# Side-chain edits in a minibinder against an ArsR family regulator

The target was an ArsR family transcriptional regulator from Alphaproteobacteria, and the starting design was an 85-residue minibinder. All structures and binding effects described here, however plausible, were computed rather than measured.

Target sequence: MILSVLSALAEPTRLRAMHMLRDGEEHCVCELMQAIGATQSRMSRHMQVLKQAGLVVDRRDAQWVRYRRNSDVPSEVRAVLDAVLAVNFDEERKVA

Starting design: SREAAIQARVARYQRQLSGLRTLIRIVNRNLEKIRRSGLVTAKVRSERRQYLDFRAFLRESFALTAARFRRFLRENGLPESIADQ

The predicted pose of the binder on its target:
Amino acid sequence: MILSVLSALAEPTRLRAMHMLRDGEEHCVCELMQAIGATQSRMSRHMQVLKQAGLVVDRRDAQWVRYRRNSDVPSEVRAVLDAVLAVNFDEERKVA
Amino acid sequence: SREAAIQARVARYQRQLSGLRTLIRIVNRNLEKIRRSGLVTAKVRSERRQYLDFRAFLRESFALTAARFRRFLRENGLPESIADQ
Repeated sequence: MILSVLSALAEPTRLRAMHMLRDGEEHCVCELMQAIGATQSRMSRHMQVLKQAGLVVDRRDAQWVRYRRNSDVPSEVRAVLDAVLAVNFDEERKVA
Repeated sequence: SREAAIQARVARYQRQLSGLRTLIRIVNRNLEKIRRSGLVTAKVRSERRQYLDFRAFLRESFALTAARFRRFLRENGLPESIADQ
């Protein structure tokens, strides 16, 4: 069911984190903290919620944790994520 | 330019409406899965209520966004039928 994915996205900090991760690149937790204005402990808790919902993957890099969007999500989960981001952010899509 | 700004705004409205349609479609699909399952446990009843509440919110958001888009089109001399596509 997709309710767990929707619940994970129904929080402003987690929405903004997923928006930052939309480029498909790795971001360190420090970049997320700085851009969003959350403490390390609060950001780590939010990112764990996203990871448990299958939306992000993490990698330990010495003393830092780095996050990337999970590219292996089912197509329905990807559709939910893309739609939620499109509804909540006014960023224009680039045209090739 | 003014024309470029108008076109960007049109595209933004279209993306918002398209996203809302997609979410409503996904919610409807999941409500149908619940119906077909025949399950009536407390957990399933709670999930069904959550989907129904979310769908009501999405439908209201769609109507509001569509009305804003039609107003924008009218104010800029564009056919309001663009909001229906």

The binder lay against a mostly helical site. Its first helix placed Leu20, Thr22, Leu23 and Ile26 on a nonpolar surface that included target Val80, Ala83, Val84 and Val87, while binder Arg29 and Lys33 formed salt bridges with target Glu76. From the second helix, Glu47, Tyr51 and Phe54 met the target's N-terminal residues. Each trial was built on, and compared with, the best design so far, called the incumbent.

## Trial 1: Gly19 to Ala

Gly19, in the binder's first helix, only grazed target Ala83 and Val87. With alanine there, the interface was predicted to become stronger, and the variant became the incumbent. The new methyl group rested on target Ala83. That packing may have helped, as may alanine's greater preference for helices.

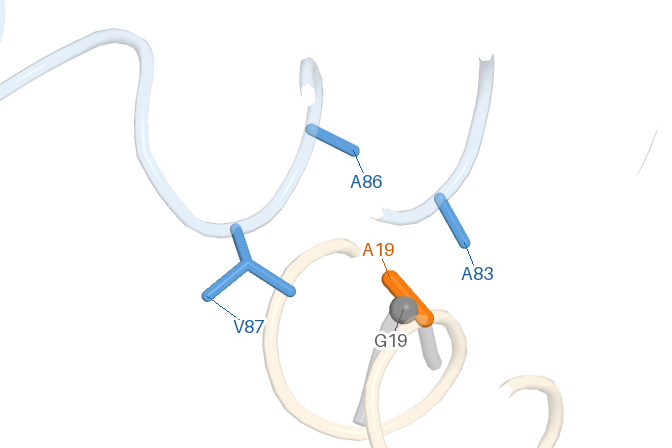
Gly19 to Ala beside target Ala83, Ala86 and Val87, with the old residue gray, the new one orange and the target's residues blue. The close-ups each come from a single predicted structure, whose polar contacts are dashed; a bond that most other predictions lack is treated as absent in the text.

## Trial 2: Ile26 to Lys

Binder Ile26 lay against target Glu76, Ala79 and Val80. Once lysine was introduced, predicted binding became far weaker, and the edit was dropped. The variant could not be placed reliably on the target. Burying a charge against alanine and valine probably cost more than the nearby glutamate could repay.

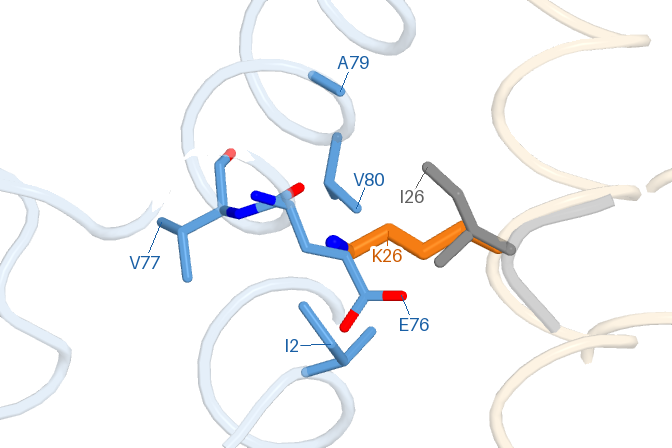
Ile26 to Lys, laid onto the earlier design's pose, with target Ile2, Glu76, Ala79 and Val80.

## Trial 3: Leu23 to Lys

One helical turn away, binder Leu23 sat among target Val80, Ala83 and Val84. The prediction for lysine was a large impairment, so the incumbent stayed. No dependable bound structure emerged, but this wholly nonpolar patch would presumably offer an ammonium group nothing in exchange for its lost water.

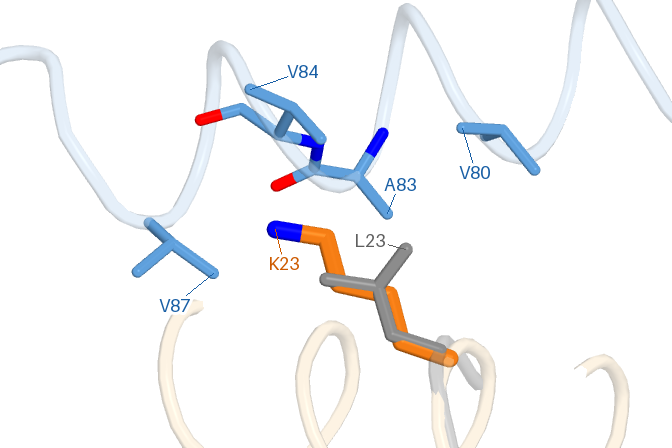
Leu23 to Lys, laid onto the earlier design's pose, with target Val80, Ala83, Val84 and Val87.

## Trial 4: Leu23 to His and Arg29 to His

These edits replaced both the leucine on target Val80, Ala83 and Val84 and the arginine paired with target Glu76. Introduced together, they severely impaired modelled binding, and neither was kept. The variant's placement was uncertain. Histidine is polar and usually uncharged, so it may have served poorly in both roles, though the blame could not be divided.

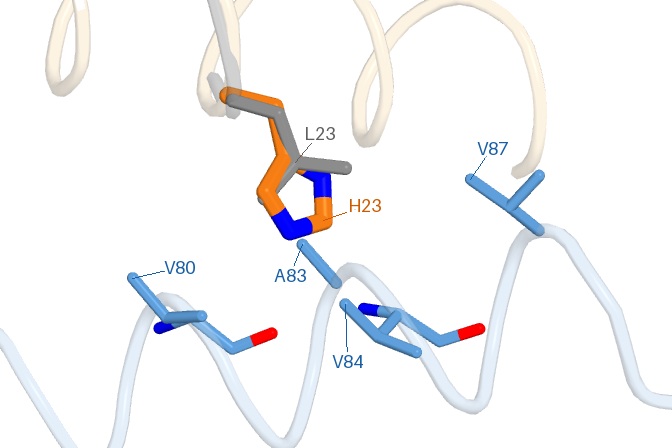
Leu23 to His, superimposed on the earlier design's pose, near target Val80, Ala83, Val84 and Val87.

## Trial 5: Gln16 to Ser

Gln16, in the binder's first helix, brushed target Ala86, Val87, Phe89 and Asp90. The serine variant's predicted grip was far tighter, and it became the incumbent.

Ser16 itself made only light contact with target Ala86, Val87 and Asn88, but the binder shifted. Its Arg9 gained a salt bridge to target Glu91, and its Phe54 and Phe57 reached target Ala10 and Phe89, respectively. In exchange, binder Arg12 left target Phe89, Ile26 left target Ala79, and Asn30 lost a hydrogen bond to target Glu76. The shorter side chain probably let the helices settle into a better overall fit.

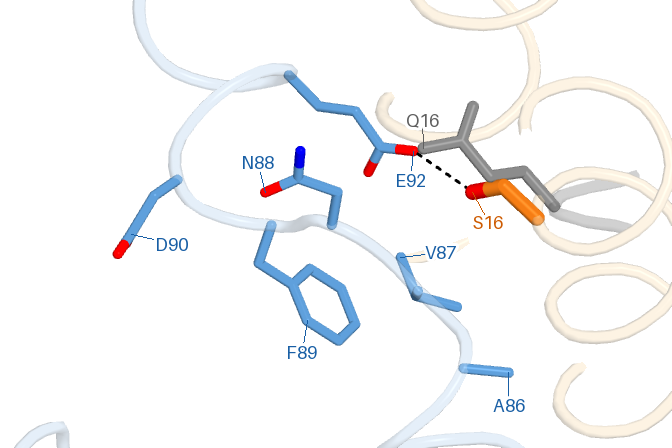
Gln16 to Ser beside target Ala86, Val87, Asn88, Phe89 and Asp90.

## Trial 6: Leu23 to Phe and Ile26 to Val

Binder Leu23 still covered target Val80, Ala83 and Val84, while Ile26 met target Glu76 and Val80. The computed result was greatly impaired binding, and the pair was discarded. No trustworthy pose was obtained. Both replacements were hydrophobic, which suggested that shape mattered too: the ring may have crowded the patch, the valine may have left a gap, or both.

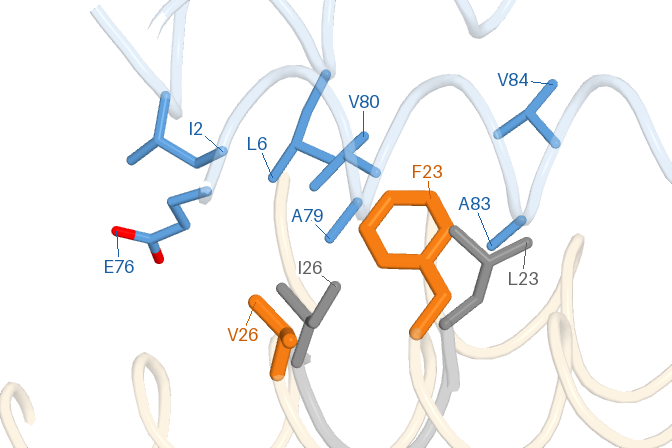
Leu23 to Phe and Ile26 to Val, with target Ile2, Glu76, Val80, Ala83 and Val84.

## Trial 7: Leu64 to Phe

Leu64, in the binder's second helix, just reached target Glu92. Under this edit the modelled interface became much weaker, and leucine was retained. Phe64 pressed against Glu92, the pose shifted, and binder Arg9 lost its salt bridge to target Glu91. Accommodating a rigid ring at this acidic edge may have disturbed the wider fit.

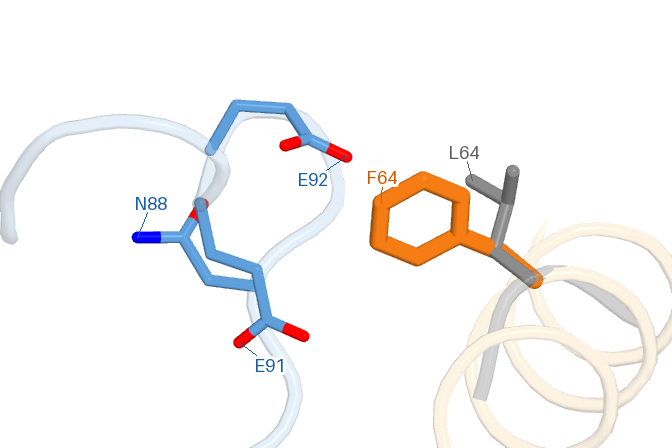
Leu64 to Phe, with the old binder laid onto the new pose, near target Asn88, Glu91 and Glu92.

## Trial 8: Arg68 to Ala

A turn farther along, binder Arg68 made glancing contact with target Glu91 and Val95. With alanine in place, the design was predicted to bind more tightly, and it became the incumbent. Ala68 held no consistent contact with the target, so new contacts did not explain the gain. A long, flexible side chain without a firm partner may simply have been a burden.

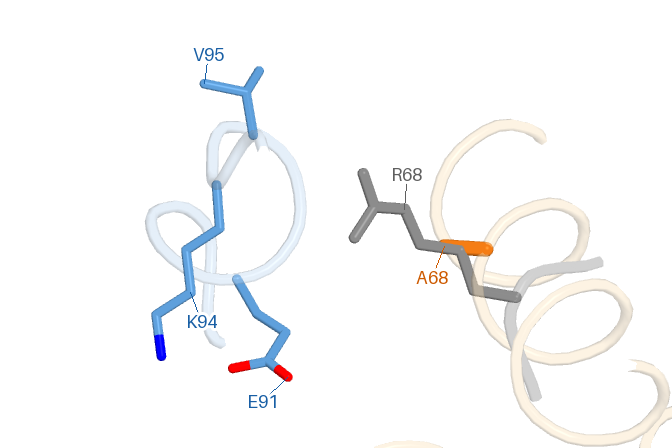
Arg68 to Ala near target Glu91, Lys94 and Val95.

## Trial 9: Arg29 to Glu

Binder Arg29 formed a salt bridge with target Glu76. The forecast for reversing its charge was a large loss of binding, and arginine stayed. Glu29 found no lasting partner, and the binder adopted a different pose. Exchanging an attractive ion pair for two repelling carboxylates was the likely cause.

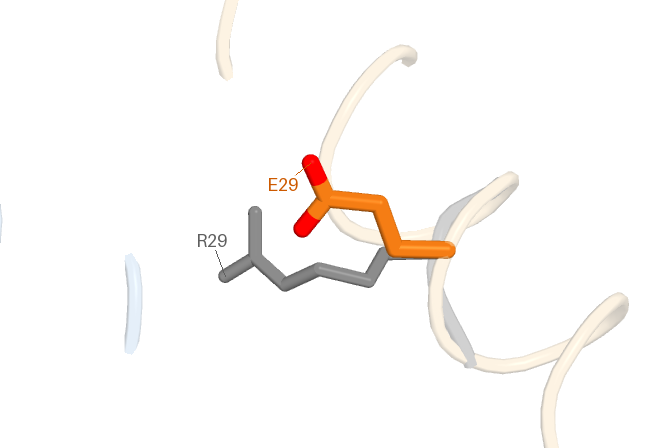
Arg29 to Glu, with the old binder laid onto the new pose and no target residue close enough to be drawn.

## Trial 10: Arg12 to Gln

Arg12, in the binder's first helix, was by now paired with target Glu91. Glutamine had essentially no effect on predicted binding and was not adopted. Gln12 gave up the salt bridge and merely skimmed target Asn88. The ion pair apparently added little, perhaps because binder Arg9 could also serve Glu91.

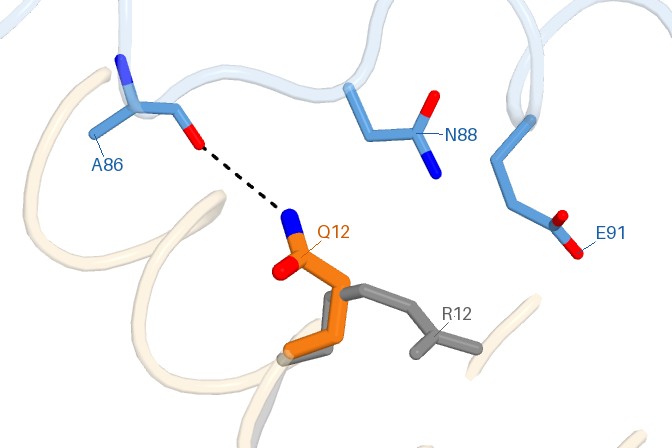
Arg12 to Gln near target Ala86, Asn88 and Glu91.

## Trial 11: Ala19 to Gly and Leu58 to Phe

Binder Ala19 rested on target Ala83 and Ala86, whereas Leu58, in the second helix, had no persistent target contact. The double variant's computed grip was tighter than before, and both edits were carried forward.

Phe58 reached target Leu6, while the restored Gly19 only grazed target Ala83 and Val87. Binder Thr22 settled on target Ala83, and binder Asn30 and Ser61 gained hydrogen bonds to target Glu76 and Glu92, respectively. The ring plausibly filled nonpolar space beyond leucine's reach. Since alanine had earlier been favored at position 19, glycine may have been either a tolerated cost or a better match to the altered interface; neither edit was tested alone on this incumbent.

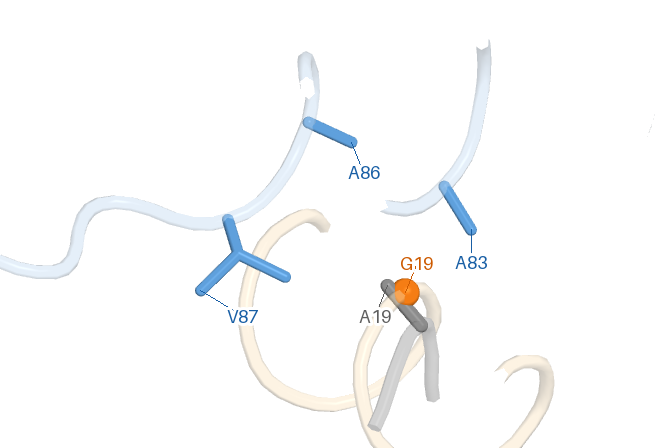
Ala19 to Gly beside target Ala83, Ala86 and Val87.

## Trial 12: Ile26 to Phe

Binder Ile26 now touched target Ile2, Glu76, Ala79 and Val80. Modelling returned about the same binding for phenylalanine, so the incumbent stood. The ring met the same residues, while binder Thr65 gained a hydrogen bond to target Glu92 and Asn30 lost its bond to target Glu76. This position seemed to have room for a larger hydrophobic group without rewarding it.

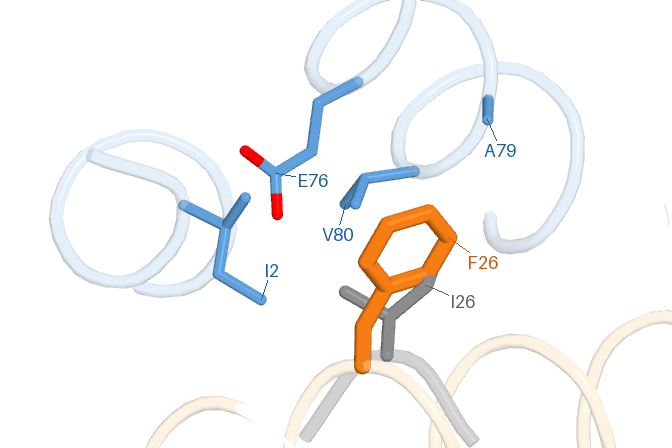
Ile26 to Phe with target Ile2, Glu76, Ala79 and Val80.

## Trial 13: Leu64 to Ala

In the incumbent, Leu64 leaned on target Glu92. With alanine, the predicted interface was neither clearly stronger nor weaker, and the edit was set aside. Ala64 made no steady contact, and binder Ser61 lost its hydrogen bond to Glu92. Taken with the phenylalanine result, this suggested that position 64 contributed little but could obstruct when enlarged.

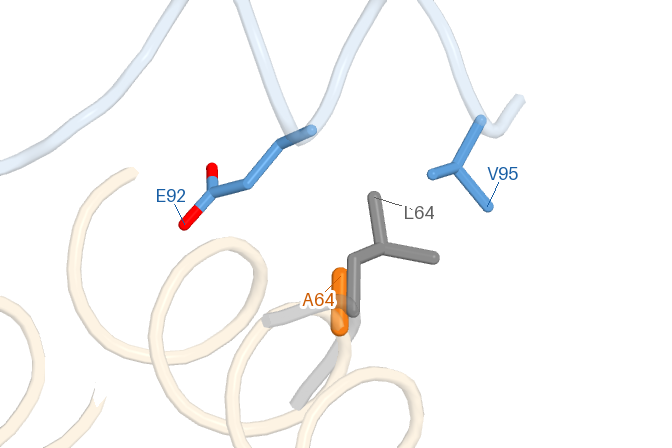
Leu64 to Ala near target Glu92 and Val95.

## Trial 14: Ser61 to Gln

Ser61, in the binder's second helix, was hydrogen-bonded to target Glu92. Once glutamine replaced it, expected affinity hardly moved, and serine was kept. Gln61 lay against target Phe89 instead. Either the new packing offset the lost bond, or neither was worth much.

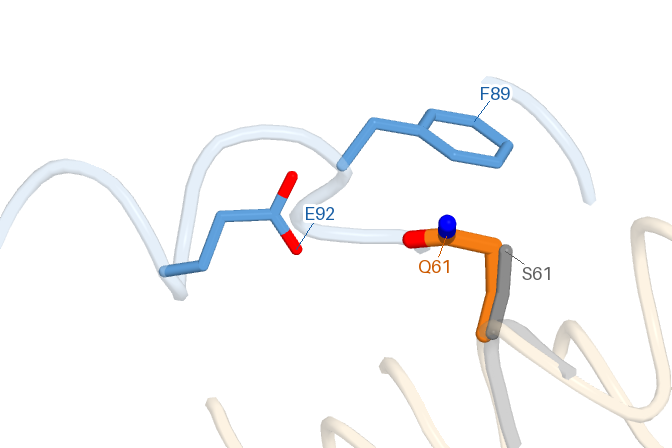
Ser61 to Gln with target Phe89 and Glu92.

## Trial 15: Arg9 to Tyr and Ile26 to Phe

On the binder's first helix, Arg9 paired with target Glu91, and Ile26 covered target Ile2, Glu76, Ala79 and Val80. The two edits were a predicted wash, leaving the incumbent in place.

Tyr9 had no stable target contact, while Phe26 kept isoleucine's neighbors. Binder Tyr13 lost its packing and hydrogen bond with target Glu91, and Asn30 its bond to target Glu76. Meanwhile, binder Tyr51 gained a hydrogen bond to the backbone of target Leu3, Phe58 reached target Phe89, and Leu64 reached target Ala96. Gains on the second helix may have balanced losses on the first.

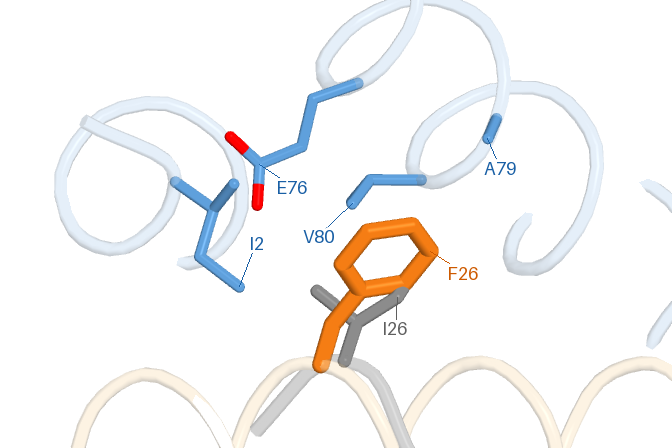
Ile26 to Phe beside target Ile2, Glu76, Ala79 and Val80.

## Trial 16: Ala68 to Gln

Binder Ala68 had come to rest against target Val95. Introducing glutamine left computed binding about the same, and the edit was not kept. Gln68 lightly touched target Glu91 and Glu92. Its acceptance suggested that arginine's earlier drawback lay in its charge or extra length.

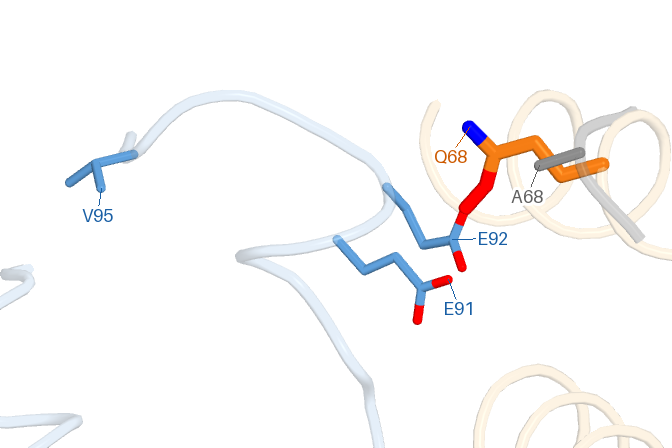
Ala68 to Gln near target Glu91, Glu92 and Val95.

## The final design and what the target favors

The best design overall came from trial 11. It differed from the start by Gln16 to Ser, Leu58 to Phe and Arg68 to Ala, with position 19 back at glycine. It was predicted to bind far better than the starting design, through a confidently modelled interface.

Final design: SREAAIQARVARYQRSLSGLRTLIRIVNRNLEKIRRSGLVTAKVRSERRQYLDFRAFFRESFALTAAAFRRFLRENGLPESIADQ

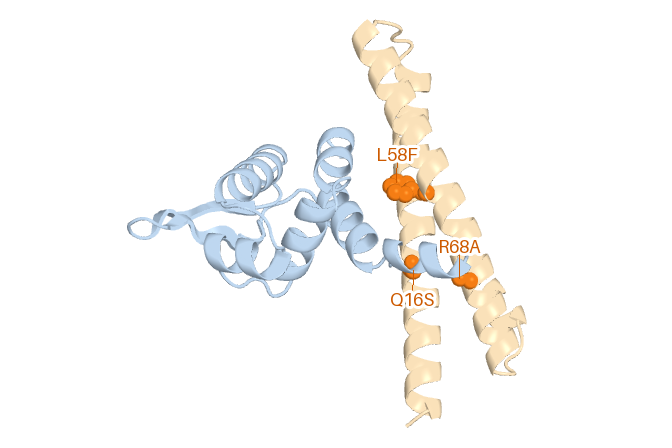
The whole final complex, with the target pale blue, the binder pale orange and the side chains that differ from the start as orange spheres.

The predictions favored a hydrophobic center on the binder's first helix: leucine at 23 against target Val80, Ala83 and Val84, and isoleucine or phenylalanine at 26. On either side, they favored arginine at 29 opposite target Glu76 and a small serine at 16, which in the final design lay on target Val87 and hydrogen-bonded to the backbone of target Asn88. On the second helix, aromatic residues at 51, 54, 57 and 58 covered target Ile2, Leu3, Leu6, Ala10 and Phe89, although their separate contributions were not tested.

Binder positions 9, 12 and 61, facing target Glu91 and Glu92, tolerated the replacements tried, and position 68 accepted alanine or glutamine. The predictions argued against lysine at 23 or 26, glutamate at 29, phenylalanine at 64, and glutamine at 16 or arginine at 68. Every variant that replaced Leu23, alone or with another edit, was predicted to bind far worse.